The target is an M23/M37 peptidase/class III aminotransferase from Robiginitalea, and the sequence used may represent only one domain. The site consists mainly of loops, with some helical surface, and mixes aromatic and charged side chains.

Target sequence: MGWHPWVRVPVNRDFRDIRLVKSRILPILDIPYSPEAYRRIQLGGLGPEAYRGYLEGFFRESGARVAYGGYMENRSLYAAYAHFGTTGQAARTLHLGLDLWAPEGTSVRAPKAGRVHSWGNHKSAGDYGPVILMEHETAGGPIHTLYGHLSPDDLRGLRPGRRVRAGEIIGHLGGESDNGGYWPHLHFKVIHDLQGYSGDYPGVTDAGNRAFFERNCPDPALFLGLP

The binder is a nanobody with this starting sequence: EVQLVESGGGVVQPGRSLRLSCAASGFTFSSYQMHWVRQAPGKGLEWIGNIWTGELKSYNPSLKSLVTISRDDSTNTLYLQMNSLRAEDTAIYYCARERRGSLSYNPLLSIDSWGKGTLVTVSS

All structures and shifts in binding described here are computed, and none has been checked by experiment. Numbering runs sequentially along each chain rather than by an antibody scheme, and residues belong to the binder unless labelled as the target's. Each step is compared with the parent sequence, the best design up to that point.

## Step 1: L109->T

With L109->T in CDR3, computed binding goes up. Leucine only grazes target A82, and threonine has no lasting contact, so the benefit is probably indirect. N60 and S102 gain hydrogen bonds to target Q89 and D200, respectively, although G101 loses its bond to the latter. T109 is carried forward.

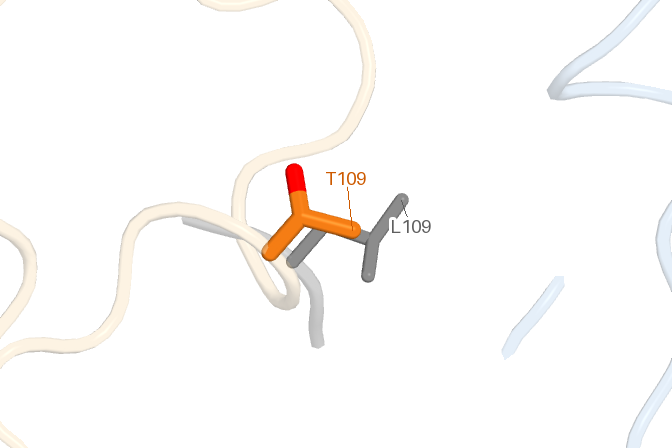
L109->T is shown with the old binder laid onto the new pose, old side chain gray and new orange; target residues, blue in other close-ups, are too distant to appear. Dashes in these pictures mark polar contacts in a single prediction; some don't hold up in repeat predictions, and the text doesn't count them.

## Step 2: G101->H

The change G101->H in CDR3 increases predicted affinity. Glycine merely brushes target D127, whereas histidine rests against target G126 and D127 and hydrogen-bonds to the backbone of target A125. A compact polar ring appears to suit this loop, whose small residues leave the backbone accessible. H101 joins the parent sequence.

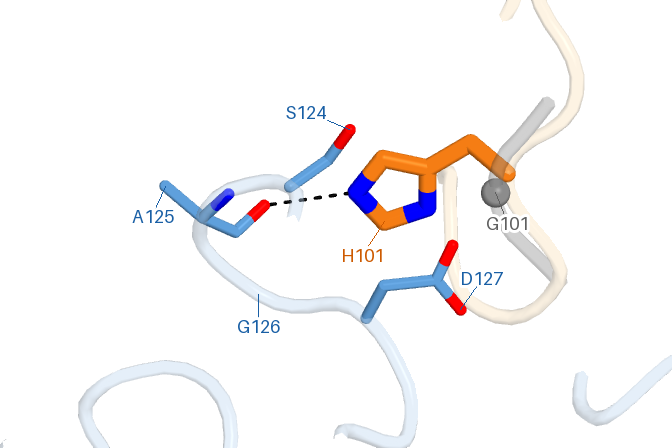
G101->H is shown beside target S124, A125, G126 and D127.

## Step 3: H101->Y

After H101->Y, computed binding goes down sharply. Tyrosine keeps the bond to target A125 and the contact with target D127, but loses target G126. The longer side chain may fit this loop less closely, though the contact difference is small for so large a drop. Histidine stays.

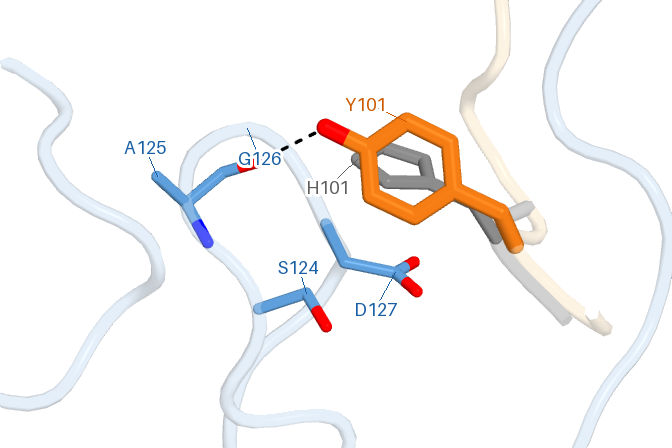
H101->Y is shown against target residues S124 to D127.

## Step 4: Y105->W

The CDR3 variant Y105->W scores far below the parent sequence. Tyrosine nestles among target R75, Y78, A79 and V204, while its backbone hydrogen-bonds to that of target R92. Tryptophan reaches target Y81 but gives up target R75, A79 and the backbone bond. Its bulkier rings probably cannot sit in the same way, and it is discarded.

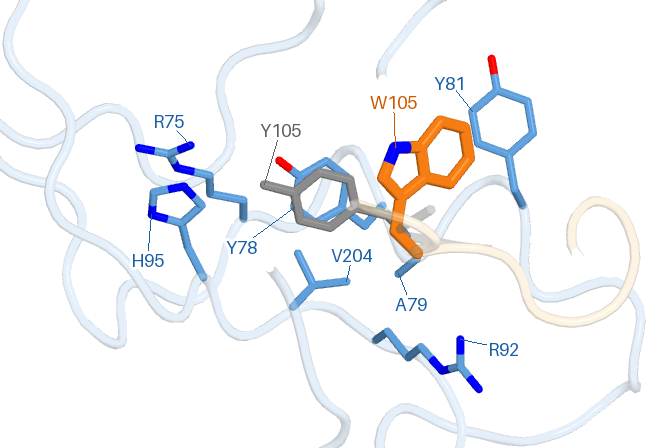
Y105->W is shown among target R75, Y78, A79, Y81, R92 and V204.

## Step 5: Y105->L

Predicted binding is greatly reduced by Y105->L. Leucine still meets target Y78 and V204 but, like tryptophan, loses target R75, A79 and the bond to target R92. Similar losses from a larger and a smaller residue suggest that shape matters here beyond hydrophobicity. Tyrosine remains.

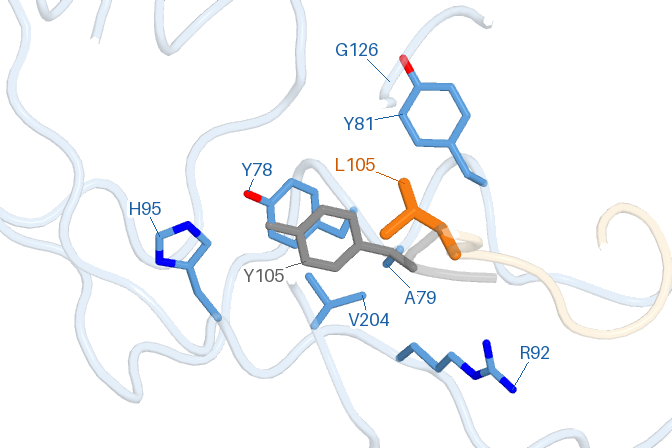
Y105->L is shown with target Y78, A79, R92 and V204.

## Step 6: E98->W

With E98->W in CDR3, the nanobody is much less likely to bind, by the model. Glutamate forms a salt bridge with target R92, which a bulky neutral ring cannot replace. That loss is a plausible cause, but the variant cannot be placed reliably on the target. E98 is retained.

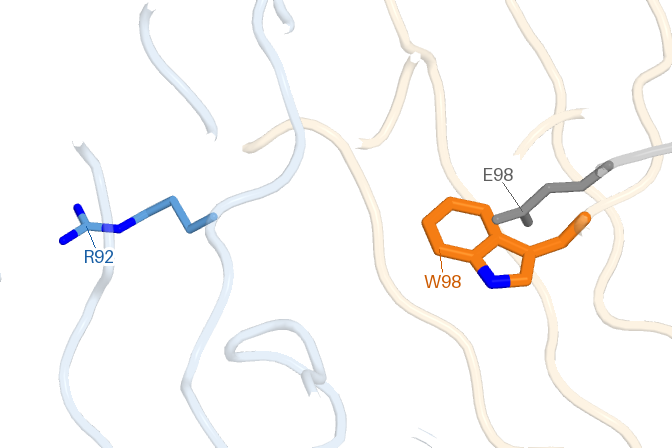
E98->W is shown beside target R92.

## Step 7: Y105->D

Predicted affinity decreases steeply with Y105->D. The binder shifts, and aspartate hydrogen-bonds to target Y78, H95, H149 and H187, but lies near the negative charge of target D99. Repulsion, together with the loss of tyrosine's backbone bond and most of its packing, probably outweighs the new bonds. The parent sequence stands.

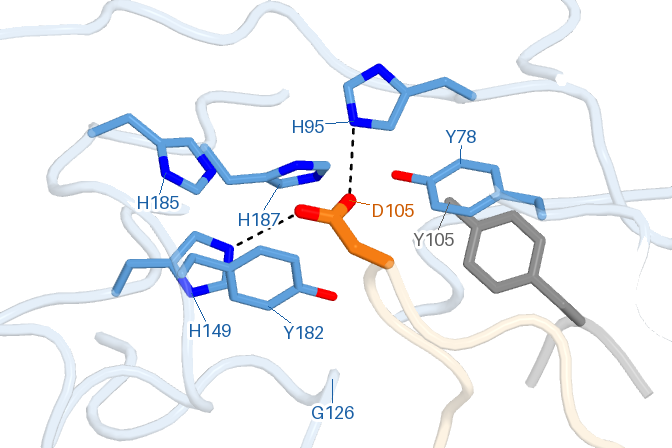
Y105->D is shown near target Y78, H95, H149 and H187, with the old binder laid onto the new pose.

## Step 8: L103->M

The change L103->M in CDR3 sends computed binding far down. Methionine preserves leucine's contacts with target G126, D127, Y128 and G203 and adds target V204. However, Y105 and N106 lose touch with target A79, and N106 loses its bond to the backbone of target A80. The flexible side chain may unsettle its neighbours, and leucine is kept.

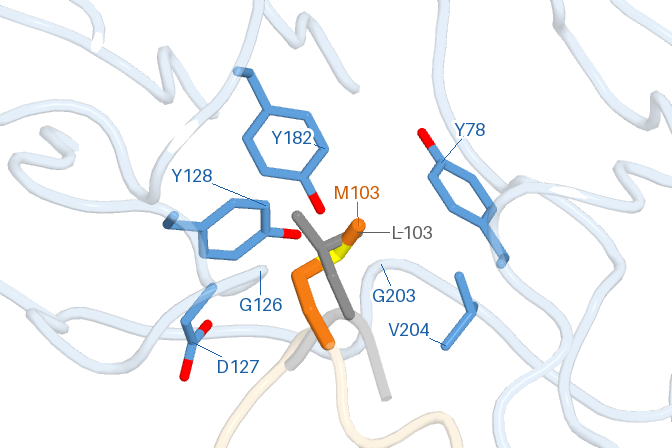
L103->M is shown among target G126, D127, Y128, G203 and V204.

## Step 9: S58->T

Predicted binding is essentially unchanged by S58->T in CDR2. Both residues carry a hydroxyl, and both hydrogen-bond to target D206 and N209. Threonine adds packing against target D206 without evident benefit, so serine stays.

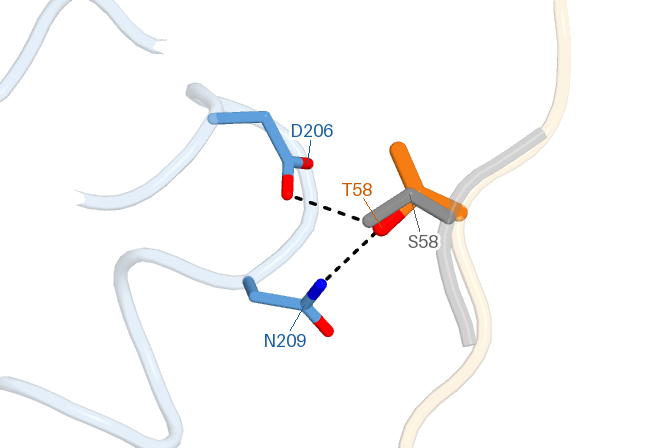
S58->T is shown with target D206 and N209.

## Step 10: S104->Y

The CDR3 variant S104->Y scores far below the parent sequence. Serine lightly touches target R92 and V204, and tyrosine only skims the latter. Meanwhile H101 exchanges its hold on target A125 and G126 for a hydrogen bond to target D127. The ring seems to disturb the loop while gaining little itself, and it is not kept.

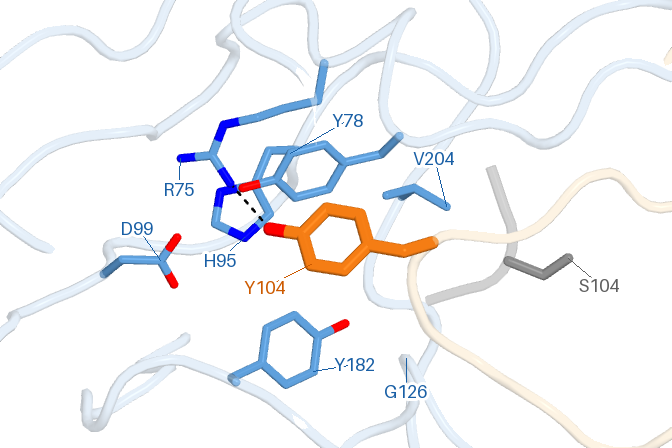
S104->Y is shown near target R75, Y78, H95, Y182 and V204.

## Step 11: N50->D, S102->R, Y105->R and P107->Y

Together, N50->D in CDR2 and S102->R, Y105->R and P107->Y in CDR3 greatly reduce predicted binding. In the parent sequence, N50 has marginal contact with target R92, S102 bonds to target D200 and G203, Y105 lies against the target helix at Y78, and P107 leans on target A90 and R92. No dependable pose emerges for the variant, and no single change can be blamed. All are discarded.

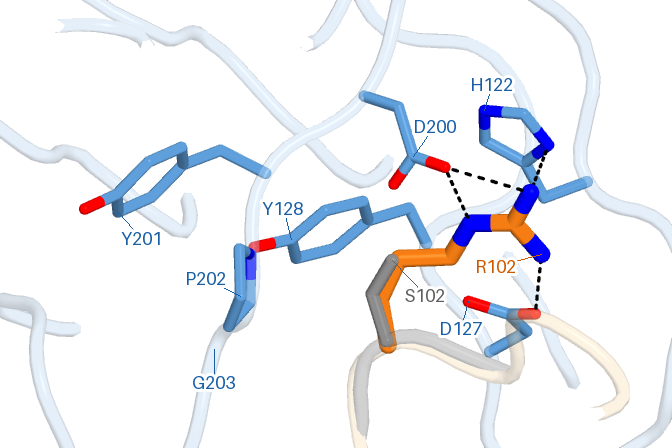
S102->R is shown with target D127, Y128, D200, P202 and G203.

## Step 12: W52->M, T53->P, E55->G and H101->G

Combining W52->M, T53->P and E55->G in CDR2 with H101->G in CDR3 improves predicted binding. Methionine meets target F213, whereas tryptophan lies against target R92, P202 and T205. Proline keeps threonine's contact with target Y197, and position 55 has no persistent partner before or after. G101 trades histidine's contacts for a backbone bond to target D200.

New hydrogen bonds also link Q33 to target Y197, G54 to target Q195 and R99 to target S124. Proline and glycine may reshape CDR2 favourably, but no change can be credited alone. Since histidine outperforms glycine in step 2, its removal is either offset here or depends on context. The whole set is carried forward.

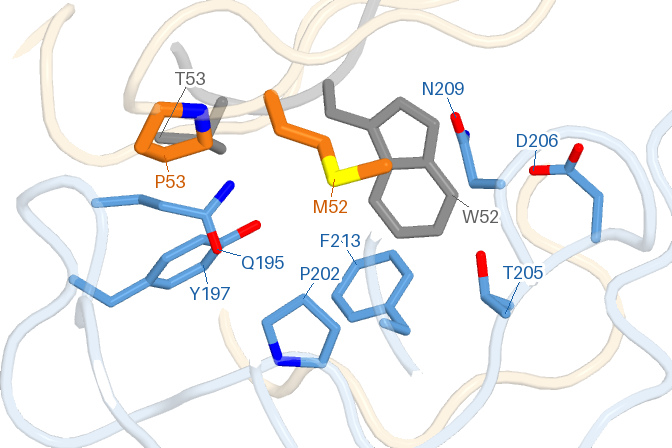
W52->M and T53->P are shown with target Q195, Y197, P202, T205 and F213.

## Step 13: L103->H

Predicted affinity decreases with L103->H. Histidine keeps the backbone bond to target D127 and reaches target H187, but no longer packs against target D127. R99 also loses its bond to target S124, and S102 its backbone bond to target D200. A polar ring may be a poorer fit here, and leucine remains.

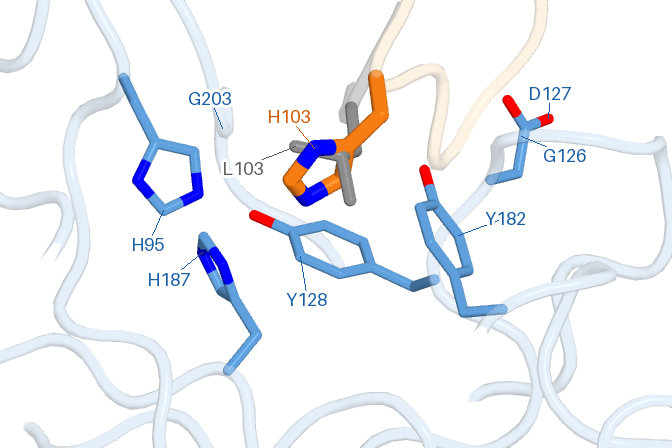
L103->H is shown among target D127, Y128, H187 and G203.

## Step 14: L103->F

With L103->F, computed binding holds about level. Phenylalanine retains leucine's contacts and extends to target H95, H149, H187 and V204, so a wider footprint need not bring a gain. Alongside methionine and histidine, this result suggests a preference for nonpolar side chains of limited flexibility. The parent sequence keeps leucine.

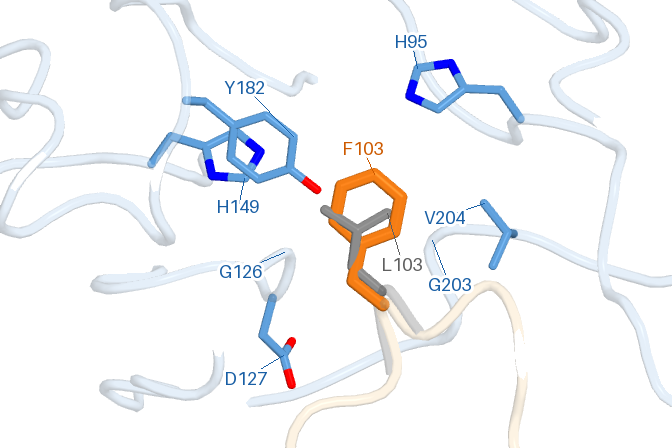
L103->F is shown among target H95, D127, H149, G203 and V204.

## What the predictions favor

The best design is that of step 12, with predicted binding far above the start. It carries W52->M, T53->P, E55->G and L109->T.

Final sequence: EVQLVESGGGVVQPGRSLRLSCAASGFTFSSYQMHWVRQAPGKGLEWIGNIMPGGLKSYNPSLKSLVTISRDDSTNTLYLQMNSLRAEDTAIYYCARERRGSLSYNPLTSIDSWGKGTLVTVSS

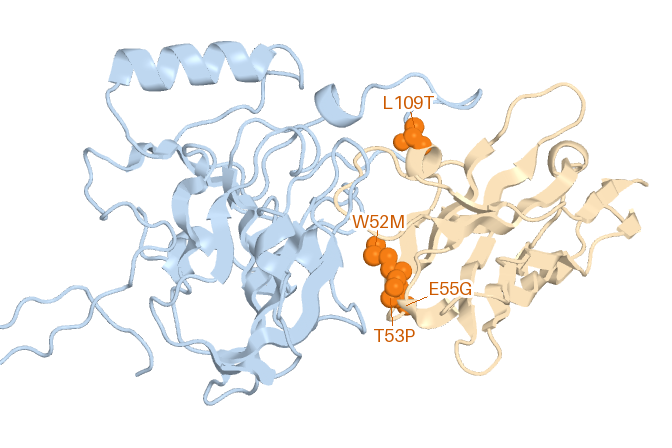
The final complex is shown with the target pale blue, the binder pale orange and side chains that differ from the start as orange spheres.

CDR3 carries much of the modelled interface. The predictions favor tyrosine at 105, leucine or phenylalanine at 103, a small residue at 104, and glutamate at 98 facing target R92. R99 and R100 pair with target D127 and D200, while S102 bonds to target D200 and G203. Position 101 accepts histidine or glycine, depending on context, and threonine is preferred to leucine at 109.

In CDR2, the predictions favor M52, P53 and G55 as a group, tested together with G101. Nonpolar L56 covers target F212 and F213, and either serine or threonine serves at 58. They disfavor bulky aromatics at 98, 101 and 104, methionine or histidine at 103, and every tested replacement of Y105.